Student: The target is HypA, a hydrogenase maturation factor from Verrucomicrobiota. Its site spans helices, strands and loops, and the binder is a nanobody.

Target sequence: MHEVGIMESALAAISQQAGTHGATRVARIVLRIGALSGVDVEALRFAYDALTPGTIAADAVLEIQSVPARAHCGQCDTDFGATGGFILTCPRCRAFSSDIRAGRELDIARLEFPVLP

Starting nanobody: QVQLVETGGGLVQPGGSLRLSCTASGFTFGYGLSHWVRQAPGKGLEWLSGIFENTGRTFYADSVKGRFTISRDNAKNTLYLQMNSLQPDDTAVYFCAKDVYPGFGNLKDYWGQGTQVTVSS

Structure prediction before any mutation:
């Protein structure tokens, strides 16, 4: 349900970006979906299939890049990931980190347009 | 205007329980990560618990696992933290926080003003 609204927003952004390149069709869409976004990738794919007919993305291949969570501990000057669940606590010094380096992605990584020979 | 407001703090004896509430206005829960964070006097922020609004999947810091329970009521637009077996070390200001994606690629995070919890004899 929420993934339909997310995909509608994504397709609007895709169309806007394609328009700035003068493109009328899209060949490939690469999305980044962070582990901390809570987005259900399977539901997002179903929404894609339902919404793309009749659009510039109708024949586009959808590629979803799932991005694991990663935060930076300023005390230890090192990155750490989630283990056994989501934890924003450095496993080395146990300090809270709000310096999230990956996992909140919900964006277009790349669009590819058809090329004429 | 988007706001998060925490309520339910107060004074409690060791071993007691409290339930904190975080009510949103200006947007609704149902998507993204919501979580609770606390700050003890003179200390940094400590992350406690999180929940994905759309799936209900929950996460806990080791320091509170088994004692605290995060939950939500989307119909009331409210996030909860049930805190049991409270000890003096749990004394802190408790904040709720929410990641919000108002549009694709547009992450914003919101914080409440905090509610004081004091655990003492």
């Amino acid at each position: 349900m929420h993934e339909v609204g997310i995909m509608e927003s994504a397709l609007a952004a895709i169309s806007q970006q394609a328009g700035t390149h003068g493109a009328t069709r899209v060949a490939r869409i690469v999305l980044r979906i962070g582990a901390l976004s809570g987005v259900d990738v399977e539901a997002l794919r179903f929404a894609y299939d339902a919404l793309t007919p009749g659009t510039i993305a109708a024949d586009a291949v959808l590629e979803i890049q799932s991005v694991p969570a990663r935060a930076h501990c300023g005390q230890c000057d090192t990155d750490f990931g989630a283990t056994g669940g989501f934890i924003l606590t450095c496993p080395r010094c146990r300090a809270f980190s709000s310096d999230i380096r990956a996992g909140r992605e919900l964006d277009i990584a790349r669009l590819e347009f058809p090329v004429l020979p | 205007q988007v706001q998060l407001v925490e309520t339910g703090g107060g004074l409690v004896q060791p071993g007691g329980s409290l339930r904190l509430s975080c009510t949103a206005s200006g947007f609704t829960f149902g998507y993204g990560l919501s979580h609770w964070v606390r700050q003890a006097p003179g200390k940094g922020l400590e992350w406690l618990s999180g929940i994905f609004e759309n799936t209900g999947r929950t996460f806990y810091a080791d320091s509170v696992k088994g004692r605290f329970t995060i939950s939500r009521d989307n119909a009331k637009n409210t996030l909860y933290l049930q805190m049991n077996s409270l000890q003096p070390d749990d004394t802190a200001v408790y904040f709720c926080a929410k990641d919000v994606y108002p549009g694709f690629g547009n992450l914003k995070d919101y914080w409440g003003q905090g509610t004081q919890v004091t655990v003492s004899s």

How should I read the results?

Tutor: Every structure and every shift in binding comes from computation, not experiment. Each round modifies the running best and is compared with it. Numbering runs sequentially along each chain, without an antibody scheme.

Student: The first round puts serine in place of Thr55 and leucine in place of Asp99. What happens?

Tutor: In CDR2, Thr55 grazes target Gly38, while Asp99 in CDR3 forms a salt bridge with target Arg104. Predicted binding is essentially unchanged, so neither substitution is kept. Ser55 has no lasting contact, and Leu99 rests against target Leu36 and Ile100, perhaps offsetting the lost bridge.

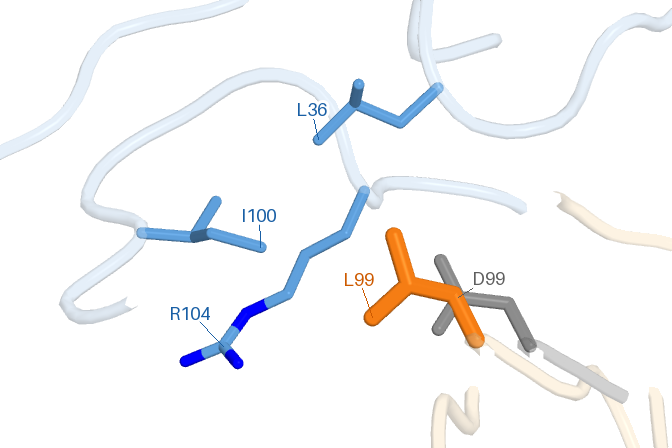
Leucine in place of Asp99 near target Leu36, Ile100 and Arg104, with the old side chain gray, the new orange and target residues blue. Dashes in these pictures mark polar contacts in a single prediction; only those that persist from model to model count as bonds in the text.

Student: What about serine in place of Thr55 with alanine in place of Leu107?

Tutor: Thr55 skims target Gly38, and Leu107 in CDR3 leans on target Arg104. Predicted binding is improved, making this the running best. Ser55 makes no steady contact, while Ala107 still touches Arg104 and adds a backbone-to-backbone hydrogen bond with it. Binder Asn106 gains a bond to target Leu106's backbone, though binder Phe104 loses some helix contacts. A smaller side chain may let the backbones approach, but this round cannot separate the substitutions.

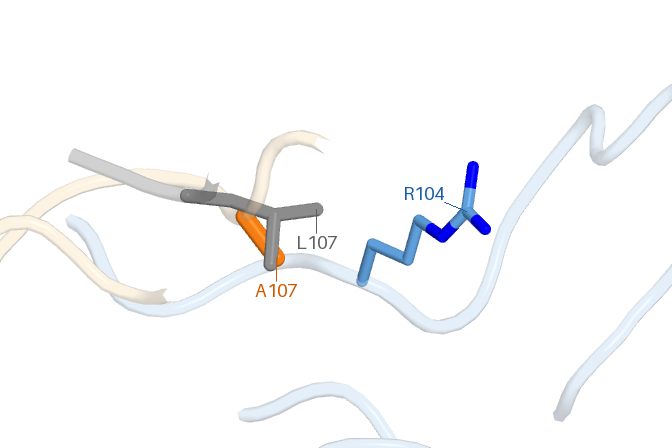
Alanine in place of Leu107, beside target Arg104.

Student: And phenylalanine in place of Leu33, with glutamate in place of Asp109?

Tutor: Leu33 in CDR1 brushes target Leu36 and Phe86, and Asp109 in CDR3 lies against target Arg104 in a salt bridge. Predicted affinity holds about level, and the pair is dropped. Phe33 meets Phe86 and Glu109 keeps the bridge, so the chemistry probably changes little.

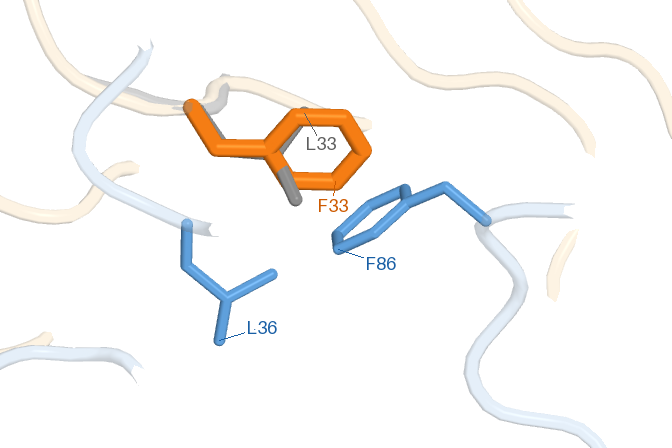
Phenylalanine in place of Leu33, near target Leu36 and Phe86.

Student: How about valine in place of Phe52 and isoleucine in place of Arg57?

Tutor: Both are in CDR2. Phe52 covers target Leu36, Ser37, Gly38 and Phe86, while Arg57 only just reaches Phe86. Predicted affinity decreases sharply. No reliable bound arrangement emerges. Losing the ring's broad contact is a plausible cause, though either substitution could contribute.

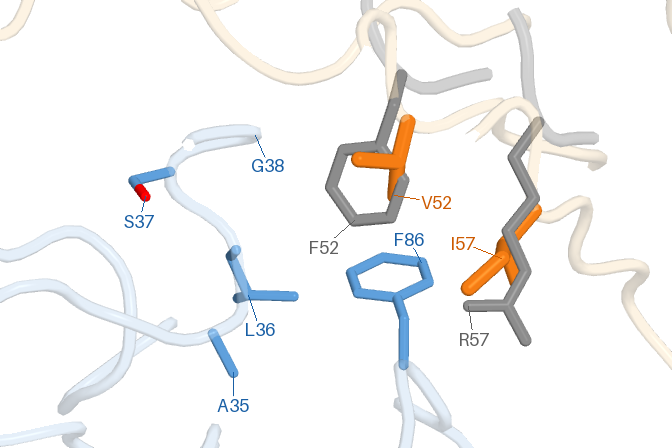
Valine in place of Phe52 and isoleucine in place of Arg57, near target Leu36, Gly38 and Phe86.

Student: What does phenylalanine in place of Tyr31 do?

Tutor: Tyr31 in CDR1 touches target Ile6 and Leu106. Predicted binding is about the same, so tyrosine stays. Phe31 additionally reaches target His2, Ser37 and Val39, but binder Gly32 loses its backbone bond to Ser37. Gain and loss may cancel.

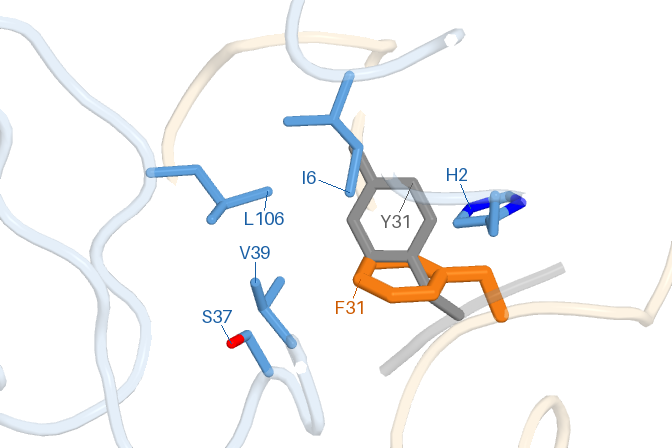
Phenylalanine in place of Tyr31, among target His2, Ile6, Ser37, Val39 and Leu106.

Student: And asparagine in place of Phe59?

Tutor: Phe59 in CDR2 sits against target Phe86. There is little change in predicted affinity, and the running best stands. Asn59 contacts target Phe86 and Ile87, suggesting that a ring is dispensable here.

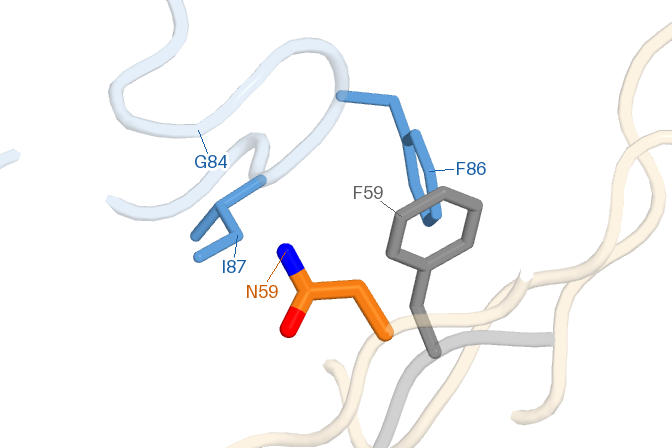
Asparagine in place of Phe59, near target Phe86 and Ile87.

Student: What follows from glutamate in place of Ala107?

Tutor: Ala107 touches target Arg104, and their backbones are hydrogen-bonded. Predicted binding is greatly reduced. Glu107 forms a salt bridge with Arg104, but the backbone bond disappears, as do those from binder Tyr101 to target Ser37 and binder Asn106 to target Leu106. Charge pairing apparently cannot repay a disturbed loop fit.

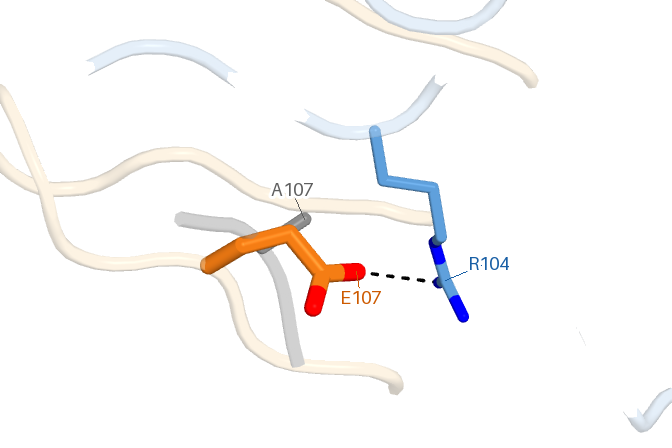
Glutamate in place of Ala107, beside target Arg104.

Student: And aspartate in place of Ala107?

Tutor: The alanine again starts with its backbone bond to target Arg104. Predicted affinity decreases steeply, and the nanobody cannot be placed with confidence. Even a shorter acid seems to suit this close approach poorly.

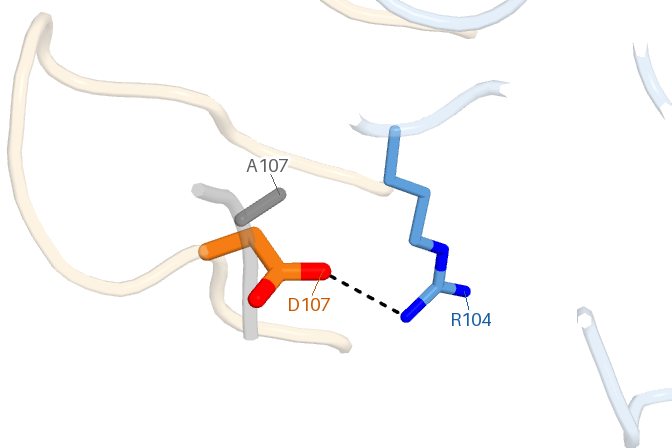
Aspartate in place of Ala107, beside target Arg104.

Student: What about isoleucine in place of Gly32?

Tutor: Gly32 in CDR1 shares a backbone hydrogen bond with target Ser37. Predicted binding is much reduced, with no dependable structure to inspect. A branched side chain may crowd the target or distort the loop.

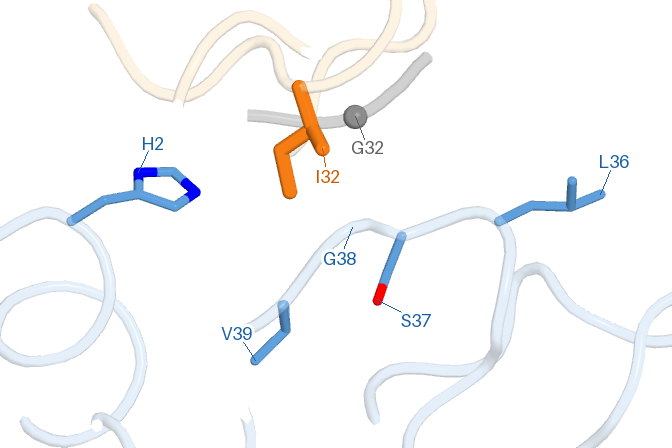
Isoleucine in place of Gly32, near target Leu36, Ser37 and Gly38.

Student: Suppose glutamine goes in place of both Tyr101 and Ala107?

Tutor: Tyr101 in CDR3 lies against target Ser37, Arg104 and Leu106 and bonds to Ser37's backbone. Ala107 holds Arg104's backbone. The result is a large decrease in predicted affinity. The complex is too uncertain to read, and neither substitution can be blamed alone.

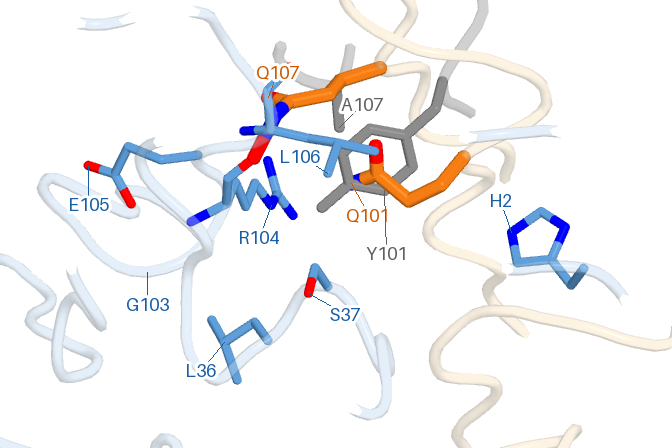
Glutamine in place of Tyr101 and Ala107, near target Ser37, Arg104 and Leu106.

Student: And histidine in place of Tyr101?

Tutor: The tyrosine spans target Ser37, Arg104 and Leu106. Predicted binding is strongly reduced, leaving no trustworthy contacts. Histidine is smaller and more polar, and probably cannot bridge the same gap.

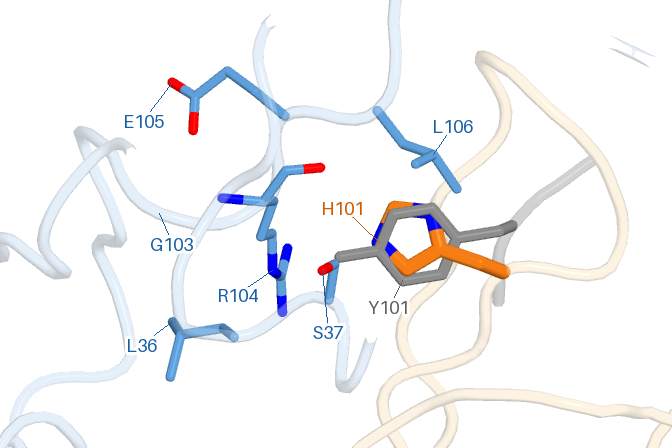
Histidine in place of Tyr101, near target Ser37, Arg104 and Leu106.

Student: How does serine in place of Gly32 fare?

Tutor: Gly32 has that backbone bond to target Ser37. Predicted affinity decreases. Ser32 finds no stable contact, binder Tyr31 loses target Leu106, and binder Asn54 loses its bond to target Gly38. Together with isoleucine, this suggests the position needs glycine's size or flexibility.

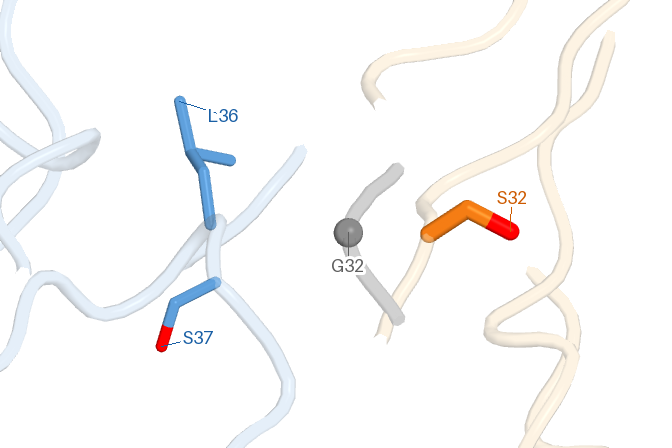
Serine in place of Gly32, near target Leu36 and Ser37.

Student: What about leucine in place of Asp99 by itself?

Tutor: Asp99 rests on target Arg104 and pairs with its charge. Predicted affinity increases, and this becomes the running best. Leu99 contacts target Leu36, and binder Tyr101 regains a bond to Arg104's backbone, although binder Gly32 loses its bond to target Ser37. Nonpolar contact may be worth more than the salt bridge. The first round's design differs from this one only in having Leu107, so the benefit appears to depend on Ala107.

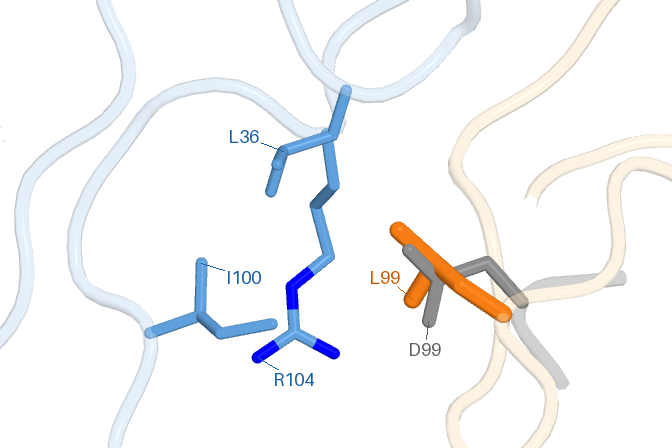
Leucine in place of Asp99, near target Leu36, Ile100 and Arg104.

Student: And isoleucine in place of Tyr101?

Tutor: Tyr101 now bonds to the backbones of target Ser37 and Arg104, touching both and Leu106. Predicted binding is severely reduced. Ile101 still meets Ser37 and Leu106, but its side chain cannot form hydrogen bonds. Given histidine's result too, tyrosine's reach and hydroxyl probably both matter.

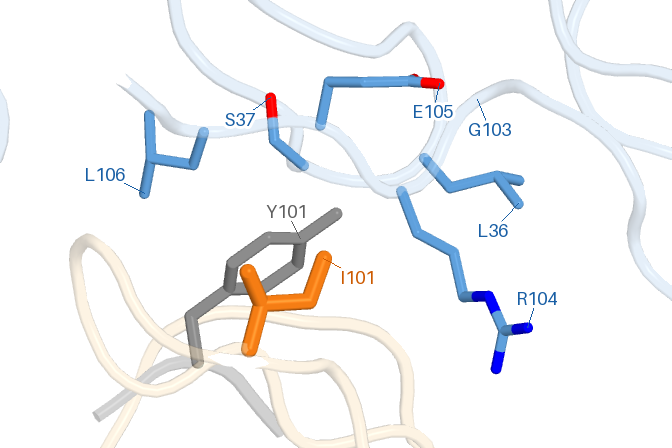
Isoleucine in place of Tyr101, near target Ser37, Arg104 and Leu106.

Student: What happens with serine in place of Phe52?

Tutor: Phe52 lies across target Leu36, Ser37, Gly38 and Phe86. Predicted affinity decreases greatly. Ser52 merely grazes Gly38, and binder Trp47 loses Phe86. The large ring seems necessary to fill this space, consistent with the round containing valine.

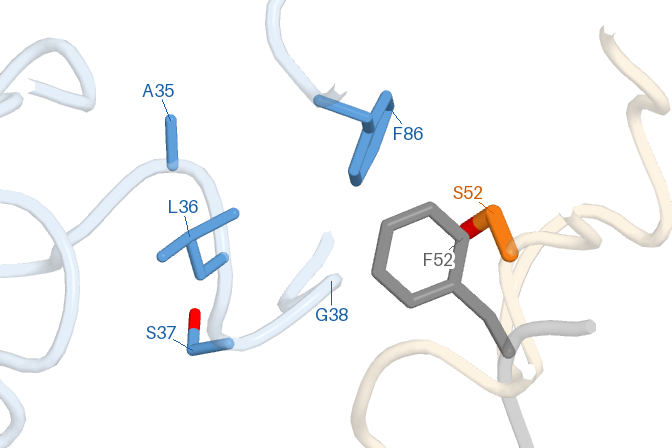
Serine in place of Phe52, near target Leu36, Ser37, Gly38 and Phe86.

Student: And lysine in place of Leu99, with glutamine in place of Ala107?

Tutor: Leu99 touches target Leu36, and Ala107 bonds to target Arg104's backbone. Predicted binding is heavily reduced, with no credible placement. Lysine might repel Arg104 and glutamine might crowd it, but their effects are not separated.

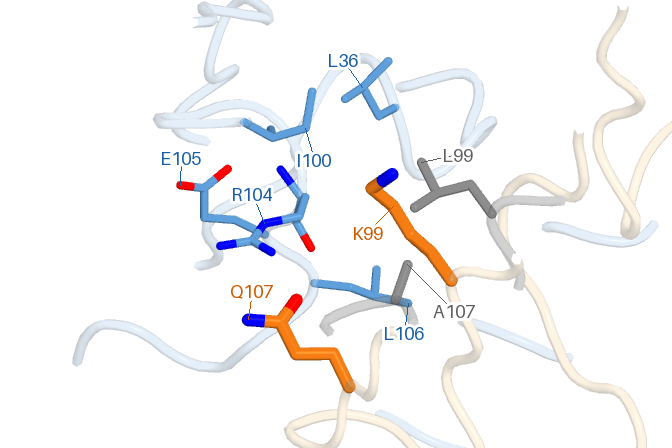
Lysine in place of Leu99 and glutamine in place of Ala107, near target Leu36 and Arg104.

Student: Which design is best overall?

Tutor: The one carrying Ser55, Leu99 and Ala107. Its predicted binding is greatly improved over the start, with moderate confidence in the modelled interface.

Final nanobody: QVQLVETGGGLVQPGGSLRLSCTASGFTFGYGLSHWVRQAPGKGLEWLSGIFENSGRTFYADSVKGRFTISRDNAKNTLYLQMNSLQPDDTAVYFCAKLVYPGFGNAKDYWGQGTQVTVSS

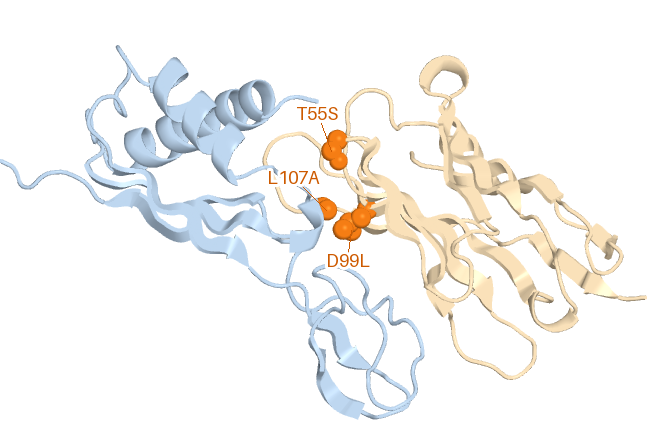
The final complex, with the target pale blue, the binder pale orange and side chains that differ from the start as orange spheres.

Student: So what does this target want from a binder?

Tutor: The predictions favor a CDR3 that hydrogen-bonds to the backbone of target Arg104 and Leu106 through binder Gly105, Asn106 and a small Ala107. They also favor nonpolar Leu99 against target Leu36, Tyr101's ring and hydroxyl between target Ser37 and Arg104, a large aromatic at binder position 52, and glycine at 32.

Binder Phe104 lies against the target's first helix, while framework Val37, Leu45, Trp47 and Trp111 surround target Phe96, though no round tests these. Binder positions 31, 33, 59 and 109 tolerate the substitutions tried.

The predictions argue against adding a side chain at binder position 32, shrinking Phe52, replacing Tyr101, or putting acidic or bulky residues at 107, even when that offers a salt bridge.